# Side-chain swaps in a nanobody designed against a HicA toxin

The target is a HicA family toxin from a type II toxin-antitoxin system in Bacillota.

Target sequence: MSKIEKLIAKIENYKSGNKIEFSDLEKYLKYSGFKKKKQNGTSHVIFTHDLLDRPFPIPKHGNSVKEVYVKKAVELVEEINYRKEER

Starting nanobody, numbered sequentially like the target: QVQLVESGGGMVQPGGSLRLSCAASGFAISDYVMHWVRRAPGKGPEWVSTIFGITGSIYYADSVKGRFTISRDNAKNTLYLQMNSLKPEDTALYYCAKGLRGRGRRPDGYAYWGQGTQVTVSS

Folding the sequences together gives this model.
């Protein structure tokens, strides 16, 4: 399995209690077509995608991310894929 | 153990209304993409509506827009489909489905199906 395929499996199949690093979630989102918005002194990193109506802010505190943001990221990628199929 | 149990079907005249329920167990519907799919006699599955668990985004097939409303009660772990202005062409076996992550709304993207609830619209 390629490095990106291993990353996708790690993110999309993660179990409650597993730690996901912010850098891994960031790579997942970038691979899925998200763009990182420049930060101006906030604790949040903002991700955007042309097919989504709203930005996706993720708090960056330490090296890991909370489960709720991993779940939301996976669902947003699903919604992007849904919208691509509609077009 | 994932289970989906649909209910609320029945016979109704054209123009009538029905509310379908889908009781889910073994997972939280708020964590997954959930769908309503229907199968008319002699036809394959037809996608009806989708609700995204975390974002709450809602989508409908063109044939049901303005007439059907998907909703849910996360505390009861139950998905609903309010069907208004029913037409004979809405006659079908209605299923709720738990989506597969990363698969979209394609019929081959559904992980689990219930047994279905029959909706019959005739004079």
């Amino acid at each position: 399995m390629s490095k990106i395929e291993k990353l996708i499996a790690k993110i999309e199949n993660y179990k409650s209690g597993n730690k996901i690093e912010f850098s891994d979630l960031e790579k997942y989102l970038k691979y899925s077509g998200f763009k990182k918005k420049k930060q101006n002194g906030t604790s949040h990193v903002i991700f955007t995608h042309d097919l989504l109506d709203r930005p996706f802010p993720i708090p960056k505190h330490g090296n890991s991310v909370k489960e709720v943001y991993v779940k939301k990221a996976v669902e947003l990628v699903e919604e992007i894929n849904y919208r691509k199929e509609e077009r | 153990q994932v289970q989906l149990v649909e209910s609320g079907g029945g016979m109704v005249q054209p123009g009538g209304s029905l509310r379908l329920s889908c009781a889910a167990s073994g997972f939280a519907i708020s964590d997954y993409v959930m769908h309503w799919v229907r199968r008319a006699p002699g036809k394959g599955p037809e996608w009806v509506s989708t609700i995204f668990g975390i974002t709450g985004s809602i989508y409908y097939a063109d044939s049901v827009k303005g007439r059907f409303t998907i909703s849910r009660d996360n505390a009861k772990n139950t998905l609903y489909l309010q069907m208004n202005s029913l037409k004979p062409e809405d006659t079908a076996l209605y299923y709720c489905a738990k989506g597969l992550r990363g698969r979209g709304r394609r019929p081959d993207g559904y992980a689990y199906w219930g047994q279905g609830t029959q909706v019959t619209v005739s004079s």

All structures and binding effects here come from computation, not from measurement.

## CDR2 and neighboring CDR1

Step 1. What does Phe52→Asn do in the nanobody's CDR2 loop?

Result: The calculation disfavors it. A large aromatic ring gives way to a small polar amide, but neither version is placed reliably on the target, so contacts cannot explain the loss.

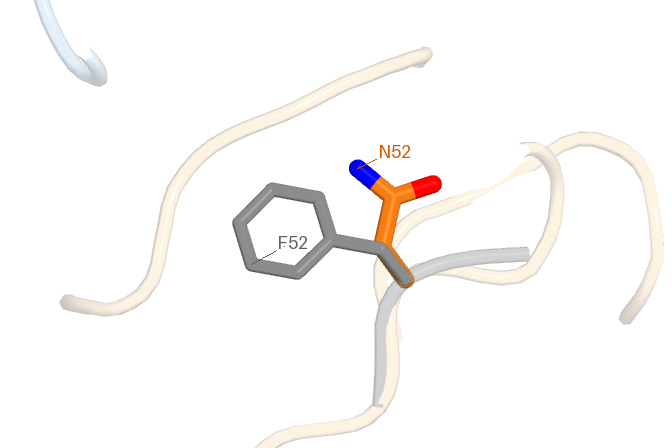
Phe52→Asn, with the old binder laid onto the new pose, the old side chain gray and the new one orange; target residues, blue elsewhere, are too distant to draw. In every panel, a dashed line is a polar contact in that particular model; the discussion ignores those that don't recur across predictions.

Step 2. How does Phe52→Val compare with the start?

Result: This variant is expected to be a weaker binder. Its placement is uncertain too, though the outcome hints that being hydrophobic is not enough here.

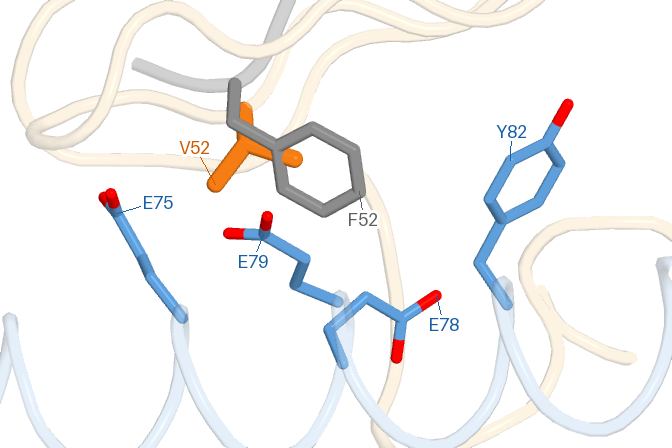
Phe52→Val beside target Glu75, Glu78, Glu79 and Tyr82.

Step 3. What about Tyr59→Lys, farther along CDR2?

Result: Weaker binding is predicted. A flexible, positive chain replaces a flat ring, with no dependable model of what either touches.

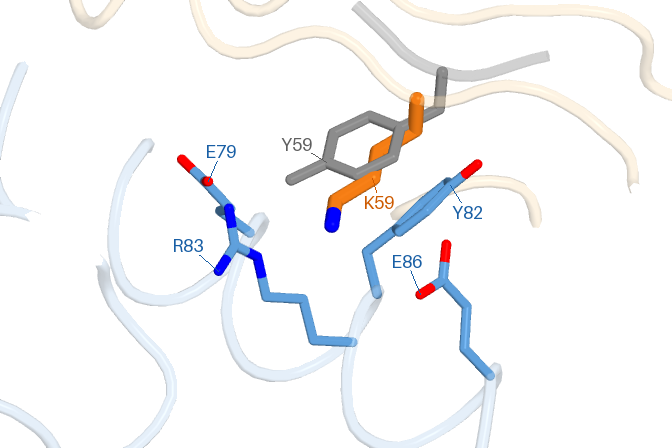
Tyr59→Lys near target Glu79, Tyr82, Arg83 and Glu86.

Step 4. What happens when Asp31→Trp in CDR1 joins Gly53→Ile in CDR2?

Result: The pair is disfavored. Both swaps add bulk, and losing glycine restricts the backbone, but the binding geometry is unresolved and neither swap can be blamed alone.

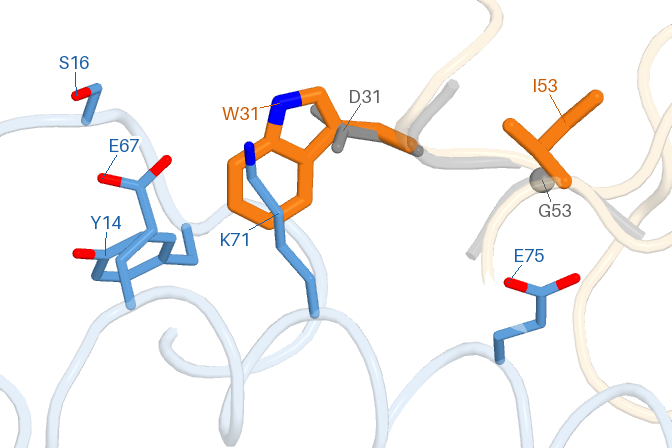
Asp31→Trp and Gly53→Ile, with the old binder laid onto the new pose, near target Tyr14, Ser16, Glu67, Lys71 and Glu75.

Step 5. Does Asp31→Leu make a difference?

Result: Predicted binding is essentially unchanged, and the swap is not kept. Trading the acid for a hydrophobic group leaves the nanobody's placement in doubt.

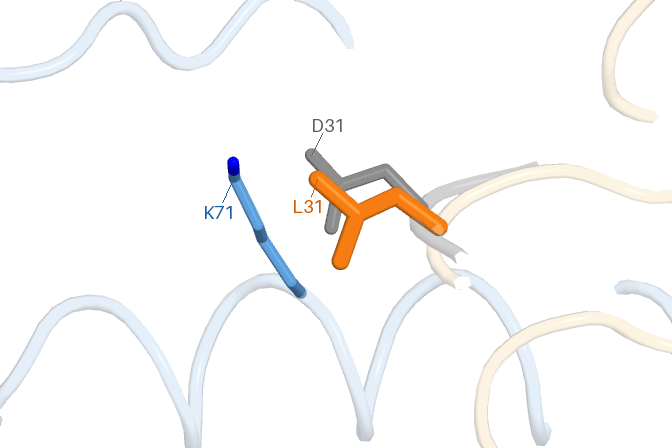
Asp31→Leu beside target Lys71.

Step 6. What comes of trimming a CDR2 side chain with Ile54→Ala?

Result: The calculation is indifferent, so isoleucine stays. Its extra carbons seem to contribute little, although there are no trustworthy contacts to check.

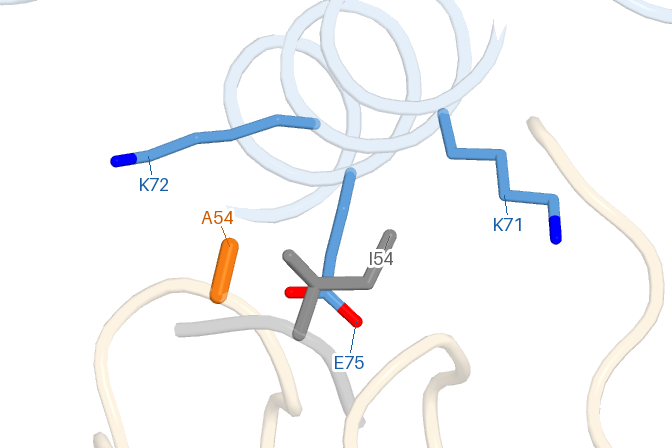
Ile54→Ala near target Lys71, Lys72 and Glu75.

Step 7. How does Ser57→Ile fare in the same loop?

Result: It is expected to give a weaker binder, leaving the start as the best design so far. A branched hydrocarbon replaces a small hydrogen-bonding side chain, but the models are too uncertain to show why that matters.

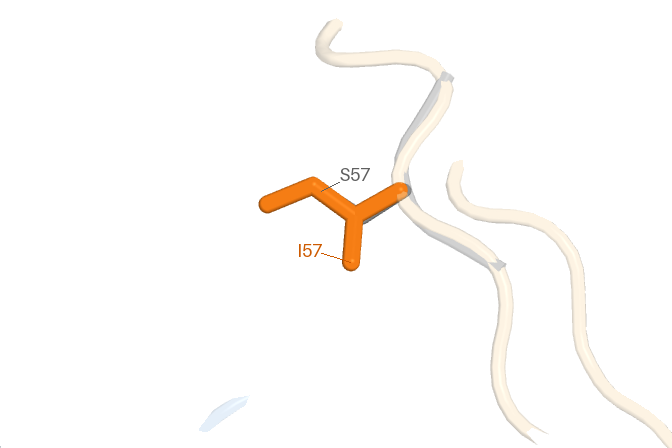
Ser57→Ile, with the old binder laid onto the new pose and no target residue near enough to draw.

Step 8. What does a ring do at position 54, through Ile54→Phe?

Result: The variant is expected to be a stronger binder and becomes the best design so far. The nanobody now has a well-defined position, with Phe54 resting against Lys72 and Glu75 on a target helix and its backbone hydrogen-bonding to Glu75. Charged side chains have hydrocarbon stems, and a broad ring may cover these better than isoleucine or alanine can.

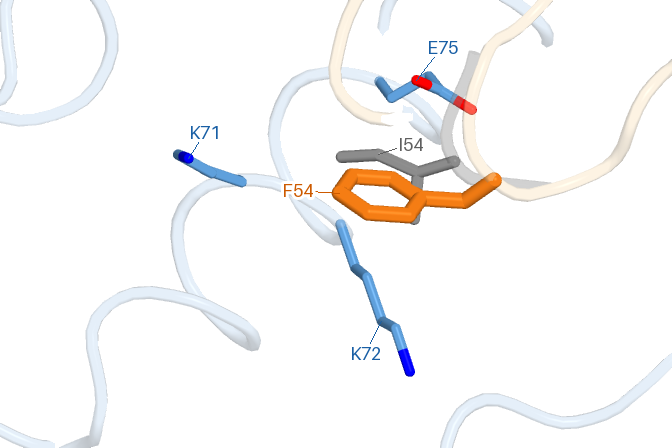
Ile54→Phe beside target Lys71, Lys72 and Glu75.

Step 9. With Phe54 in place, what is the effect of Phe52→Tyr?

Result: The calculation disfavors the swap. Phe52 lies against target Glu75, Glu78, Glu79 and Tyr82, whereas tyrosine keeps only the glutamates. Binder Thr50 also loses its hydrogen bond and packing with Tyr82, and binder Tyr59 parts from target Glu86. The added hydroxyl may disturb a close fit.

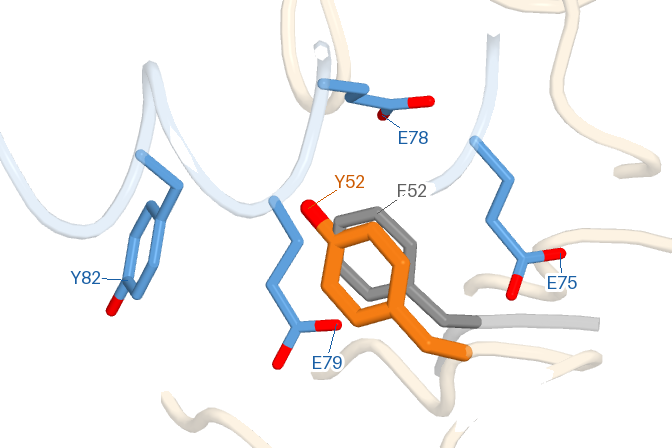
Phe52→Tyr among target Glu75, Glu78, Glu79 and Tyr82.

Step 10. How does position 54 respond to the positive charge of Phe54→Arg?

Result: A far weaker binder is expected, so Phe54 stays. The ring's fit against target Lys72 and Glu75 gives way to an uncertain placement. Arginine could in principle pair with Glu75, but repulsion from Lys72 and the loss of the ring may outweigh that.

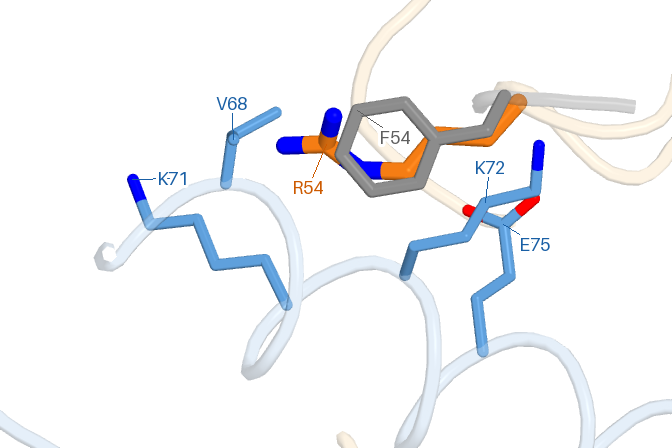
Phe54→Arg near target Val68, Lys71, Lys72 and Glu75.

## The loops around target Glu75 and Glu78

Step 11. What follows from combining Val33→His in CDR1 with Gly102→Tyr in CDR3?

Result: The combination is strongly disfavored. Beforehand, Val33 touches target Glu75 and the Gly102 backbone hydrogen-bonds to target Glu78. Afterward, no reliable complex emerges. Crowding is plausible, but it could come from either larger side chain.

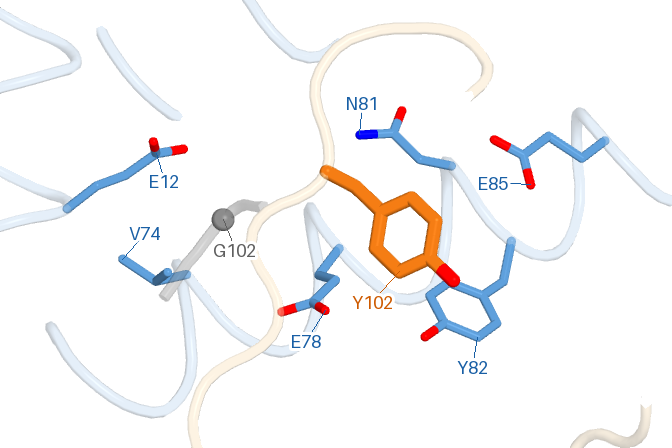
Gly102→Tyr, with the variant laid onto the earlier pose, near target Glu12, Val74, Glu78, Asn81, Tyr82 and Glu85.

Step 12. What does Phe52→Leu do to the best design so far?

Result: Predicted binding is much weaker. Where phenylalanine spans the target helix from Glu75 to Tyr82, the leucine variant has no settled position. Leucine is also hydrophobic, so the ring's size and flatness probably matter.

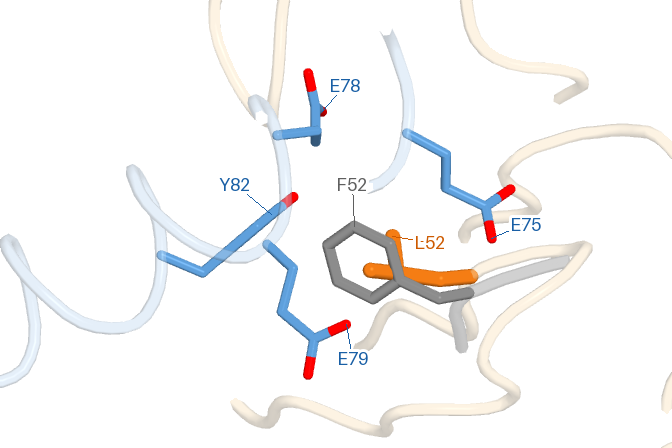
Phe52→Leu beside target Glu75, Glu78, Glu79 and Tyr82.

Step 13. What about Gly102→Val as a single swap?

Result: This is expected to be a weaker binder. Valine touches target Glu78 but lacks glycine's backbone hydrogen bond to it. Although binder Arg103 gains a salt bridge to target Glu12, binder Thr50 loses its hold on target Tyr82, and binder Arg101 loses its hydrogen bond to the backbone of target Tyr14. Glycine may allow a loop shape that valine resists.

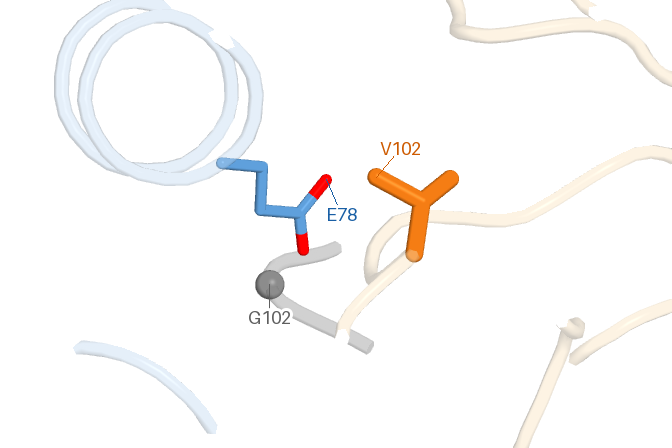
Gly102→Val beside target Glu78, with the old binder laid onto the new pose.

Step 14. How does Leu100→Lys play out in CDR3?

Result: The calculation favors it, and Lys100 joins Phe54 in the best design so far. Both leucine and lysine only graze target Glu78, so direct contacts do not explain the gain. A positive charge may simply suit this glutamate-rich surface at longer range.

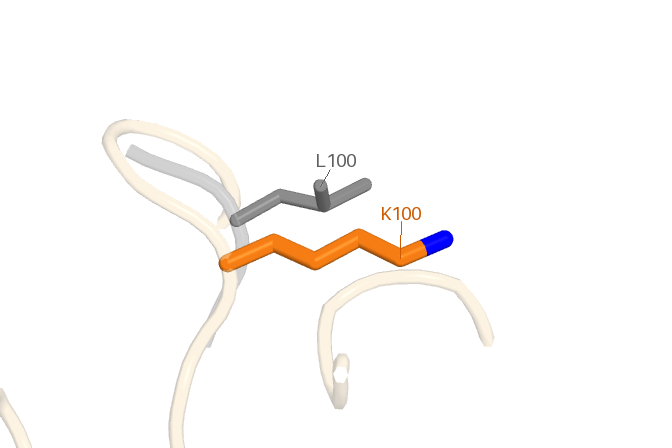
Leu100→Lys, with no target residue close enough to draw.

Step 15. What happens with Phe54→Asp and Gly104→Asn together?

Result: The variant is expected to be a far weaker binder. Phe54 normally covers target Lys72 and Glu75 while the Gly104 backbone hydrogen-bonds to target Glu78, but the new complex cannot be modelled with confidence. Aspartate may repel Glu75, or asparagine may reshape CDR3; this step cannot separate the two.

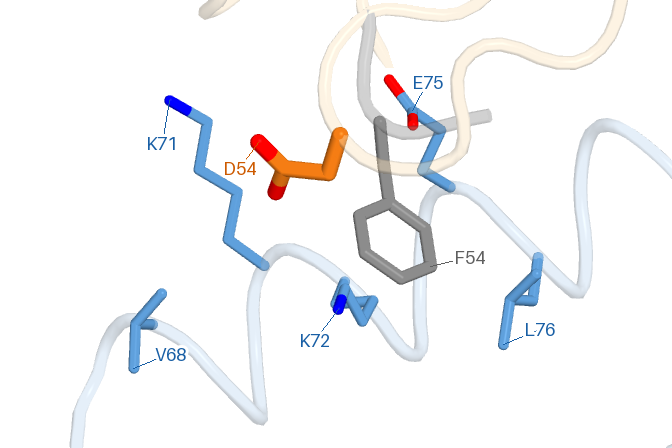
Phe54→Asp near target Val68, Lys71, Lys72, Glu75 and Leu76.

## Along the target helix, from Lys72 to Glu86

Step 16. What is the effect of shortening a CDR3 side chain with Arg105→Ser?

Result: The calculation heavily disfavors it. Arg105 leans on target Tyr82 and forms a salt bridge with Glu85, while the serine variant has no dependable placement. Serine is probably too short to serve either partner.

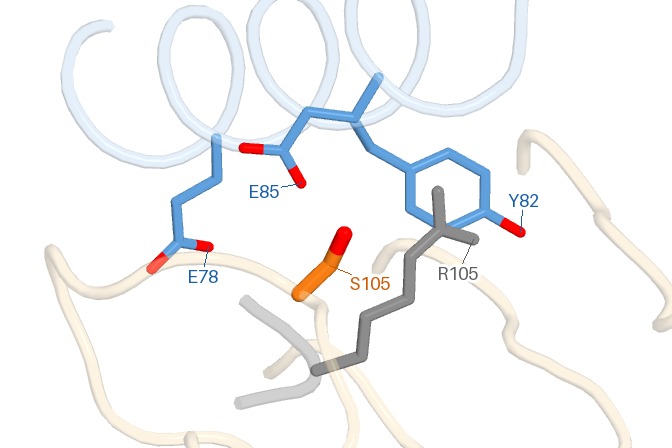
Arg105→Ser near target Glu78, Tyr82 and Glu85.

Step 17. Back in CDR2, how does Phe54→Val fare?

Result: A much weaker binder is expected. Yet valine still touches target Lys72 and Glu75 and keeps the backbone hydrogen bond. Elsewhere, binder Tyr59 loses its packing against target Arg83 and Glu86, while gains include a salt bridge from binder Asp31 to target Lys71. These mixed changes do not readily explain so large a drop, though valine offers less surface than the ring.

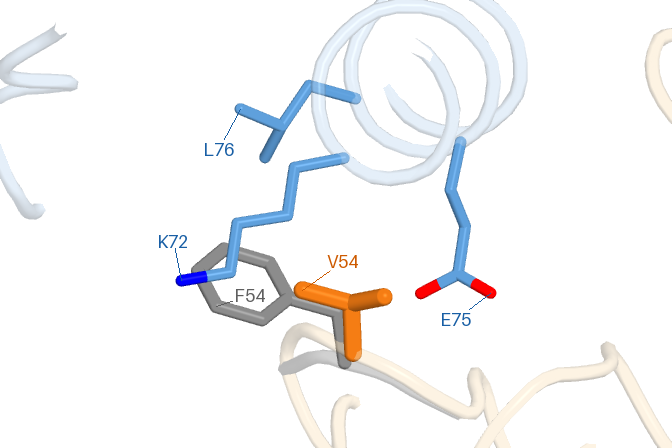
Phe54→Val beside target Lys72, Glu75 and Leu76.

Step 18. What do Tyr59→Phe and Arg105→His do as a pair?

Result: The variant is expected to be a stronger binder, and both swaps are carried forward. Phe59 gives up tyrosine's hydrogen bonds to target Glu79 and Arg83 but still lies against both, along with Tyr82 and Glu86. His105 stays against target Tyr82, adds a backbone hydrogen bond to it, and replaces the Glu85 salt bridge with a hydrogen bond.

Nearby, binder Ser57 gains a hydrogen bond to target Arg83, and binder Thr55 settles against target Glu79. Binder Arg101 also no longer sits close to the like charge of target Lys71. The benefit may come from this wider adjustment, and neither swap can take the credit alone.

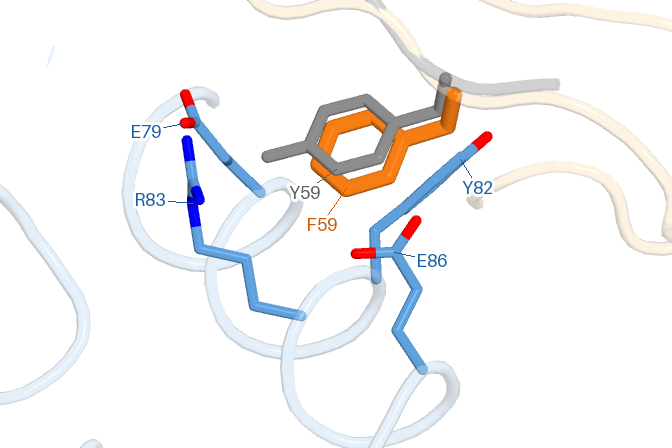
Tyr59→Phe among target Glu79, Tyr82, Arg83 and Glu86.

Step 19. How does Phe52→Leu behave in this updated design?

Result: It is disfavored, so Phe52 stays. This time the model shows leucine touching target Glu75 and Glu79 but missing Glu78 and Tyr82. Binder Phe54 shifts from target Leu76 toward Lys71 and Glu75, while binder Arg101 loses its hydrogen bond to target Tyr14 and again approaches Lys71. The ring at position 52 seems to help seat the surrounding loops.

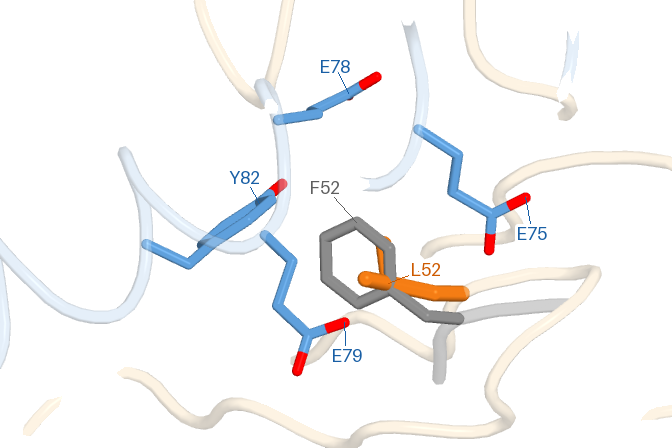
Phe52→Leu near target Glu75, Glu78, Glu79 and Tyr82.

## The whole interface

The best design overall comes from step 18 and carries Ile54→Phe, Tyr59→Phe, Leu100→Lys and Arg105→His. It is expected to be a far stronger binder than the start, and its interface is modelled with confidence.

Final sequence: QVQLVESGGGMVQPGGSLRLSCAASGFAISDYVMHWVRRAPGKGPEWVSTIFGFTGSIFYADSVKGRFTISRDNAKNTLYLQMNSLKPEDTALYYCAKGKRGRGHRPDGYAYWGQGTQVTVSS

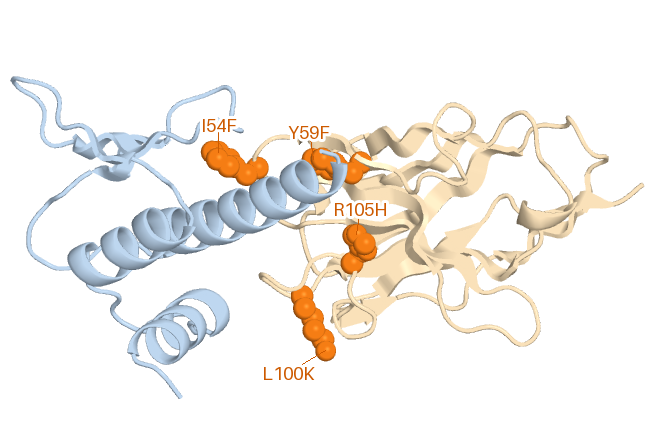
The final complex, with the target pale blue, the binder pale orange and side chains that differ from the start shown as orange spheres.

The predictions favor aromatic rings laid along the target's highly charged helix. Binder Phe54 covers target Lys72 and Leu76, Phe52 spans Glu75 to Tyr82, and Phe59 continues to Glu86. Phenylalanine outranks every alternative tried at positions 52 and 54. Target Tyr82 is a hub, touched by binder Trp47, Thr50, Phe52, Phe59 and His105.

Around those rings, the favored design uses small polar residues, with binder Thr55 and Ser57 hydrogen-bonding to target Glu79. In CDR3, Gly102 and Gly104 offer their backbones to target Glu78, and Arg101 reaches the backbone of target Glu12 and Tyr14. Binder position 105 appears to need a side chain that reaches both Tyr82 and Glu85, as arginine and histidine do, and lysine is preferred to leucine at position 100.

The calculations argue against shrinking or hydroxylating binder Phe52, putting a small or charged residue at 54, and using isoleucine at 57, lysine at 59 or serine at 105. They also favor keeping position 102 free of bulk.